# Side-chain swaps in a minibinder against YolD-like protein

The starting design was an 82-residue helical minibinder that lay against YolD-like protein mainly through its first helix.

Target sequence: MSTAIPKPPKKKGASKKGPRPCMDEFEQQEAAELIQLAVQDNTELVFTVYRKYKEPDIIQGKIVKLEQQMGRIVVSEDPNTIHKIQFMDILKIETPS

Starting design: SKTERRWRLKQIAFEIKVPLIAAETSPMSLEEFISSLERFSDDPFVREFLKKLRKRKAEGQGLVSKQNIRELKEVLREVESQ

Computed backbone of the complex, before any changes:
């Protein structure tokens, strides 16, 4: 029986300058389903959003609009805090704990 | 290069999901649907689909139909399989 706990994967201090991180096909499908349900049910989601040259943003809120012509979603954390998130910048979507 | 083209195709496939979700979640005019897809018209599968949609609009279709949504999903699969 193996008793060793593997080390956690090493984290890079910043995103690679070459290919930026992105969701794989399964993550994209799961994200799309979560978005569809949240729009339908008017519920909150937690978005992990790629930012160039810094740590990803973590945004929790309700989707208030899909701006499909610009490839982005509009998320409201509260009435005074609105985020326009490019769909291609989304690294992860999950339900709030 | 071929590597850049494949990377571009993956980006197109991912970004097409936005108009797809929008059309699945609420009624959408065919004009809005066409407009949302025009930025991907460099892809031949999207270009051919846009021609089909424009013909249906000229024939009087006002709203995105379930058939249009299924057809976009097929286009998405073609782009993803590149």
């Amino acid at each position: 029986m193996s008793t060793a706990i593997p080390k956690p994967p090493k984290k890079k201090g910043a995103s690679k300058k070459g290919p930026r991180p992105c969701m794989d096909e399964f993550e994209q499908q799961e994200a799309a389903e979560l978005i569809q349900l949240a729009v339908q049910d008017n519920t909150e989601l937690v978005f992990t959003v790629y930012r160039k040259y810094k740590e990803p943003d973590i945004i929790q809120g309700k989707i208030v609009k899909l701006e499909q012509q610009m490839g982005r979603i509009v998320v409201s954390e509260d009435p005074n805090t609105i985020h326009k998130i490019q769909f291609m910048d989304i690294l992860k979507i999950e339900t709030p704990s | 290069s071929k590597t850049e083209r494949r990377w571009r195709l993956k980006q197109i496939a991912f970004e097409i999901k936005v108009p797809l979700i929008a059309a699945e979640t609420s009624p959408m005019s065919l004009e809005e649907f066409i407009s949302s897809l025009e930025r991907f018209s460099d892809d031949p599968f999207v270009r051919e689909f846009l021609k089909k949609l424009r013909k249906r609009k000229a024939e009087g279709q006002g709203l995105v139909s379930k058939q249009n949504i299924r057809e976009l999903k097929e286009v998405l699969r073609e782009v993803e399989s590149q």

Along helix 1, the binder's W7 touched target C22, Q11 and E15 met target M88, and F14 sat among target M23, Q28 and F87. Farther on, binder V18 and P19 lay against target Q68, and I21 reached target A32, I35, Q36 and L66. Helix 2 met target Q68 and Q69, while E80 in helix 4 sat near the like-charged target E25.

All structures were computed, and every verdict on binding rests on a prediction about the interface, with nothing measured.

## Design 1: T3E and P19L

Swapping T3E and P19L into helix 1 was predicted to strengthen binding greatly. Binder E3 gained a contact with target P19, L19 kept the proline's contact with target Q68, and K17 formed a hydrogen bond to target Q28. Removing a proline may have steadied the helix, though neither swap was tried alone. This became the current lead.

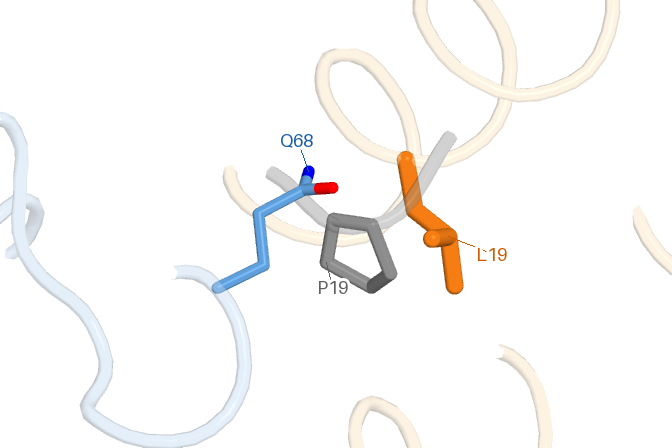
P19L beside target Q68, with the old side chain gray, the new one orange and target residues blue. Each close-up shows one of several predicted models, with close polar atoms joined by dashes; the text counts only contacts that most of the models share.

## Design 2: I21Y and A22N

With I21Y and A22N, predicted binding was about the same. The tyrosine still lay on target A32 and Q36, adding contact with E33 and a hydrogen bond to Q29, while the asparagine only grazed the target. The extra contacts brought no net benefit, and neither swap was kept.

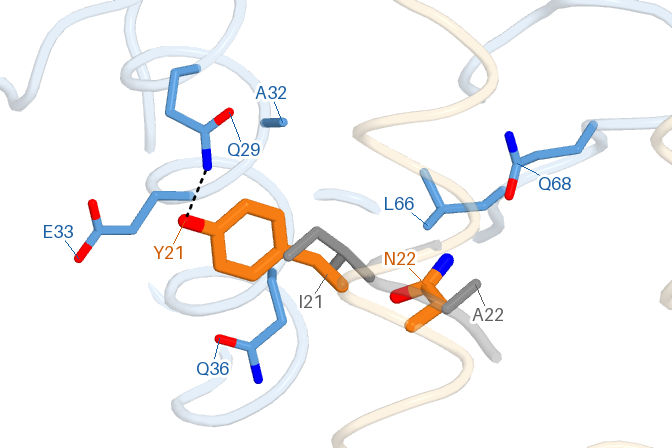
I21Y and A22N with target Q29, A32, E33, Q36, L66 and Q68.

## Design 3: L19F and R39P

The design carrying L19F and R39P was predicted to bind far worse and was dropped. Phenylalanine met target Q68 as leucine had. Proline, in a binder loop, lost the arginine's light contact with target Q68 through G71. Either a bulkier side chain or a stiffer loop could have been responsible.

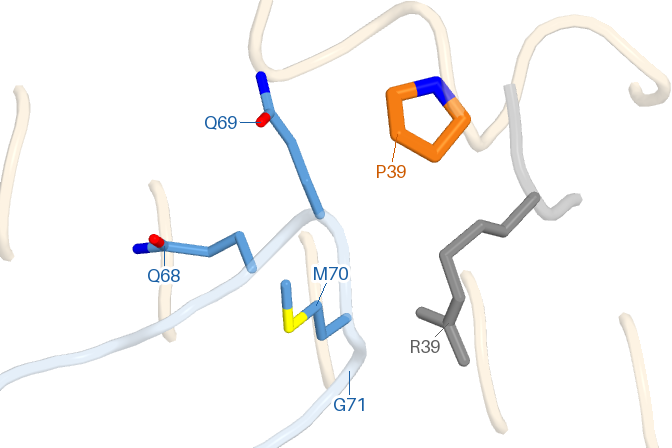
R39P with target Q68, Q69, M70 and G71.

## Design 4: L19R and E80I

L19R with E80I sharply weakened predicted binding, so the current lead stood. The arginine hydrogen-bonded to the backbone of target Q68 and reached F87, while the isoleucine let go of target E25. Elsewhere, binder E3 and K10 lost contact with target P19 and C22. A charged residue may fit poorly at position 19, but the pair left the cause open.

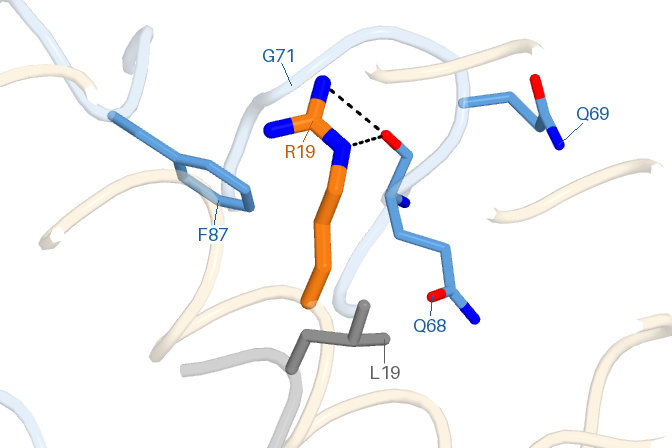
L19R with target Q68, Q69, G71 and F87.

## Design 5: K17L and E80M

Together, K17L and E80M were predicted to weaken binding. The lysine in helix 1 had hydrogen-bonded to target Q28 and the backbone of target E25. Leucine's side chain cannot do this, and it rested on target A32. Methionine stayed against target E25 without the like charge, making the lysine's loss the likelier cause. Both swaps were discarded.

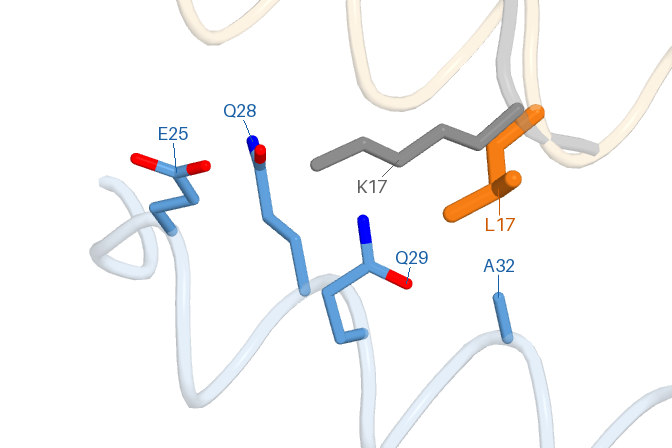
K17L with target E25, Q28, Q29 and A32.

## Design 6: F14N and S35Q

F14N and S35Q gave a design predicted to bind far worse, which was set aside. It could not be placed reliably on the target, so its contacts were unknown. The phenylalanine had nestled among target M23, Q28, A31 and F87, and the serine had touched target Q69. A small polar side chain probably could not replace the ring.

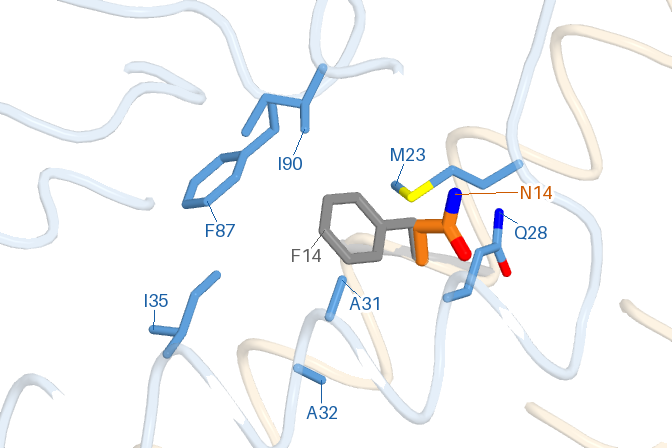
F14N laid onto the earlier design's pose, with target M23, Q28, A31, A32, I35, F87 and I90.

## Design 7: Q11S and F14L

Predicted binding fell steeply with Q11S and F14L, and neither was retained. Serine only brushed target M88, where glutamine had rested. Leucine held on to target Q28 and F87 but missed M23 and A31, suggesting that hydrophobic character alone was not enough, although the serine may have shared the blame.

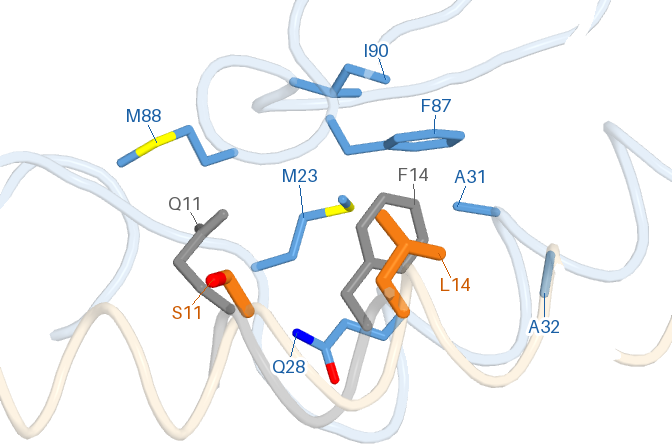
F14L and Q11S with target M23, Q28, A31, A32, F87, M88 and I90.

## Design 8: E15D and K17F

The swaps E15D and K17F were predicted to weaken binding greatly. The shorter aspartate lost target F87. Phenylalanine spread over target Q28, Q29, A32 and F87 without the lysine's hydrogen bonds, and the binder shifted on the target. The added nonpolar contact apparently did not compensate, and the current lead stayed.

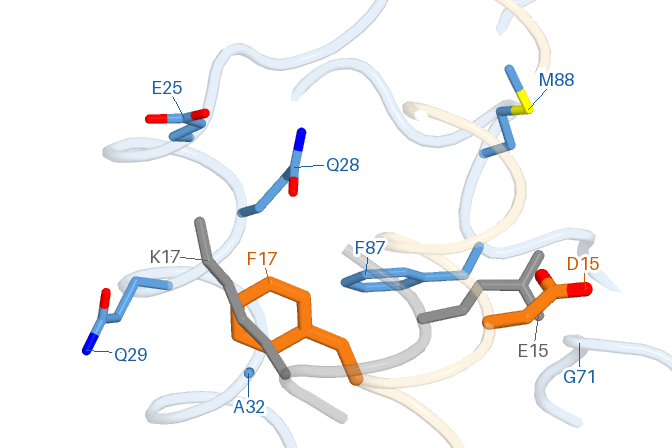
K17F and E15D with target E25, Q28, Q29, A32, G71, F87 and M88.

## Design 9: K10G and I21M

K10G and I21M left predicted binding essentially unchanged and were not carried forward. Glycine gave up contact with target C22 but kept the backbone hydrogen bond to target Q28, which needs no binder side chain. Methionine covered target A32 and Q36, as isoleucine had.

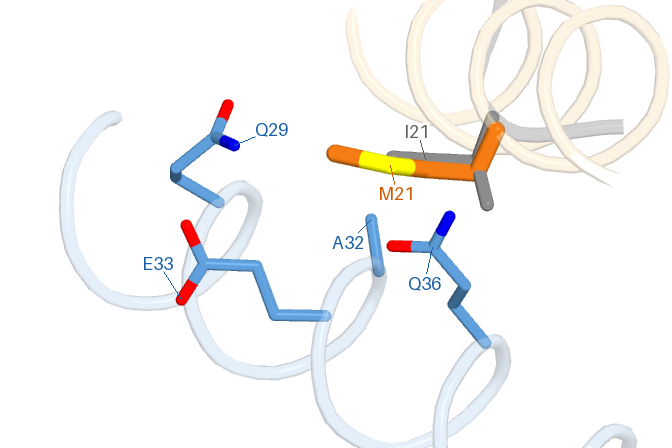
I21M with target Q29, A32, E33 and Q36.

## Design 10: E4D and F14V

With E4D and F14V, the design was predicted to bind much worse, and both were dropped. Binder position 4 had no stable target contact before or after. Valine touched target Q28, F87 and M88 but lost M23 and A31, so the missing ring was the more plausible cause.

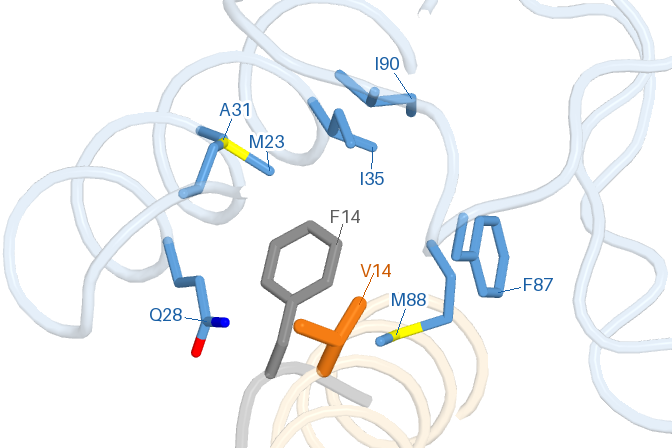
F14V with target M23, Q28, A31, I35, F87, M88 and I90.

## Design 11: K17H and L19E

Pairing K17H with L19E made predicted binding far weaker. Histidine lay on target Q29 and A32, forfeiting the lysine's hydrogen bonds, and glutamate scarcely reached target Q68. Either loss could have mattered, and the current lead was unchanged.

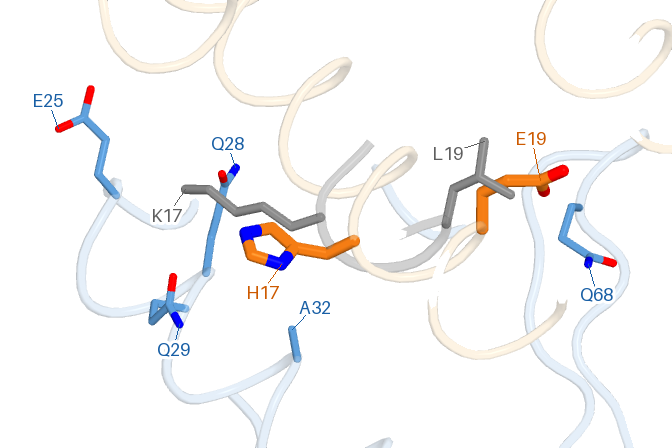
K17H and L19E with target E25, Q28, Q29, A32 and Q68.

## Design 12: A23M and E80I

A23M and E80I made little difference to predicted binding and were not adopted. Binder position 23 stayed off the interface, and isoleucine removed the like charge near target E25 to no evident advantage. This pointed to L19R as the likelier problem in design 4. Binder K17 also lost its contacts with target Q28, suggesting that those were dispensable here.

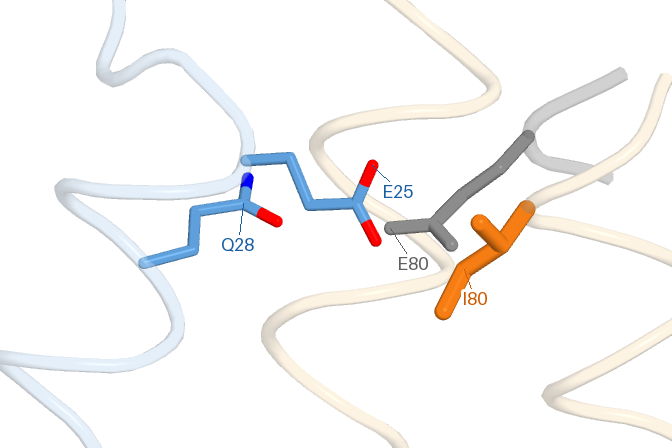
E80I with target E25 and Q28.

## Design 13: F14Y

On its own, F14Y was predicted to weaken binding greatly, so phenylalanine stayed. Tyrosine touched the same target residues, M23, Q28, A31 and F87, and binder E3 slipped off target P19. The contacts explained little, but burying a hydroxyl in a mostly nonpolar pocket may have been costly.

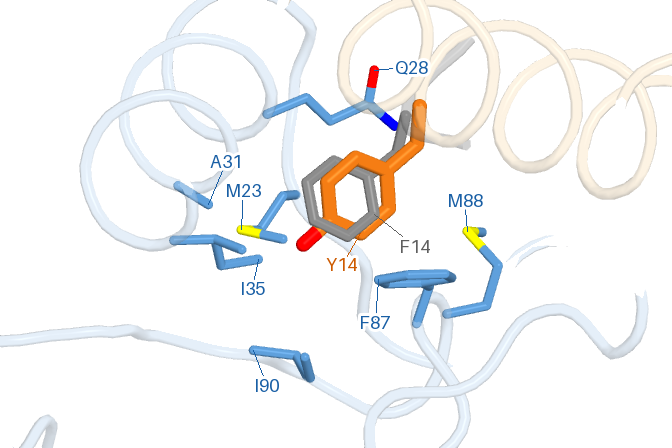
F14Y with target M23, Q28, A31, I35, F87, M88 and I90.

## Design 14: K17H

The design with K17H alone was predicted to bind far worse and was discarded. Histidine again traded hydrogen bonds to target E25 and Q28 for contact with Q29 and A32. Every replacement at binder position 17 lost the bond to the backbone of target E25, so lysine's reach and positive charge near that acidic residue probably mattered.

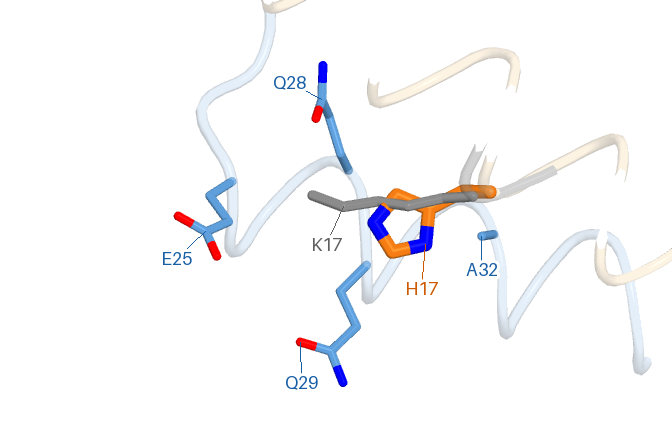
K17H with target E25, Q28, Q29 and A32.

## Design 15: K10V

K10V weakened predicted binding and was not kept. Valine preserved both the contact with target C22 and the backbone hydrogen bond to target Q28, although binder E3 lost target P19. Valine's own contacts did not account for the result, particularly as glycine had been tolerated in design 9.

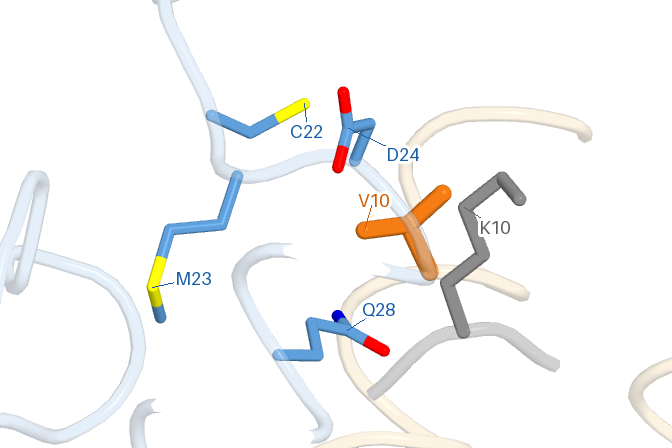
K10V with target C22, M23, D24 and Q28.

## Design 16: A22S and T25N

A22S and T25N gave a design predicted to bind better. At the far end of helix 1, serine hydrogen-bonded to target Q68, which alanine had only skimmed. Asparagine kept threonine's hydrogen bond to target Q36 and also rested against it. Small polar groups seemed to suit these glutamines, though neither swap was isolated. Both joined the current lead.

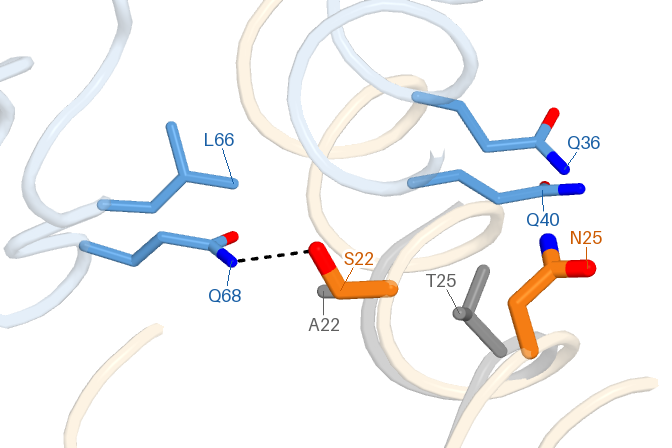
T25N and A22S with target Q36, Q40, L66 and Q68.

## Design 17: I21L

Added to that lead, I21L was predicted to strengthen binding further and was kept. Leucine touched target A32, E33 and Q36, just as isoleucine had. Meanwhile, binder F14 gained target A32 and binder N25 hydrogen-bonded to target Q40. Leucine's different branching may have let the helix settle more snugly.

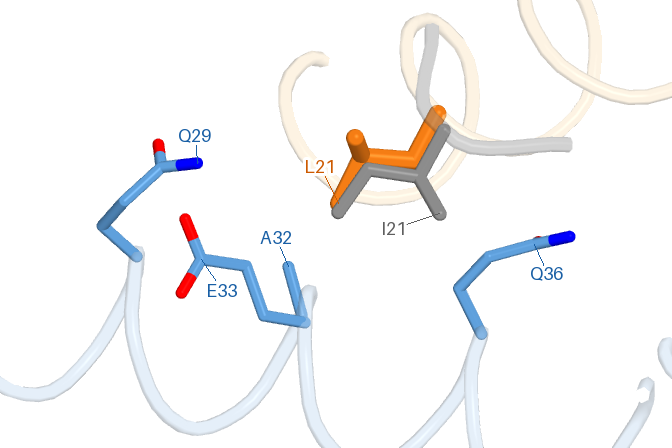
I21L with target Q29, A32, E33 and Q36.

## The combination of T3E, P19L, I21L, A22S and T25N

Design 17 ranked highest in the series and was predicted to bind far better than the start, with a confidently modelled interface.

Final design: SKEERRWRLKQIAFEIKVLLLSAENSPMSLEEFISSLERFSDDPFVREFLKKLRKRKAEGQGLVSKQNIRELKEVLREVESQ

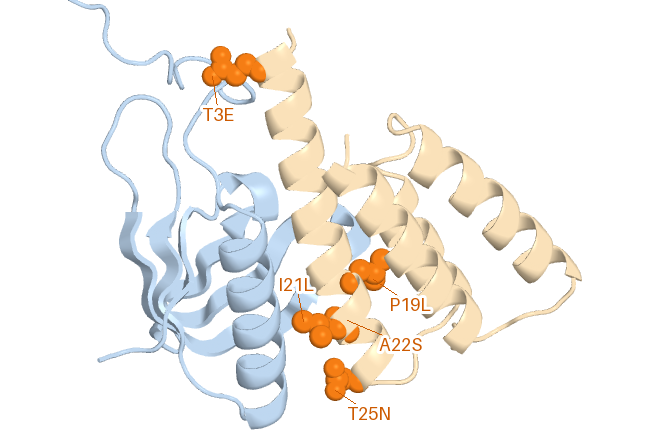
The whole final complex, with the target pale blue, the binder pale orange and side chains that differ from the start as orange spheres.

The predictions favored an interface carried by binder helix 1, with phenylalanine at 14 against target M23, A31 and F87, and lysine at 17 reaching the backbone of target E25. Single swaps supported both, as well as leucine at 21 against target A32, E33 and Q36. Paired swaps supported leucine at 19 and serine at 22 beside target Q68, asparagine at 25 near target Q36 and Q40, and, less clearly, glutamate at 3.

The predictions disfavored smaller or more polar side chains at binder position 14, even tyrosine, along with every tested replacement for K17 and valine at 10. Proline, aromatic or charged residues at 19 and proline at 39 were also suspect, though never isolated. Removing the like charge at binder position 80 offered no predicted gain in the pairs tried.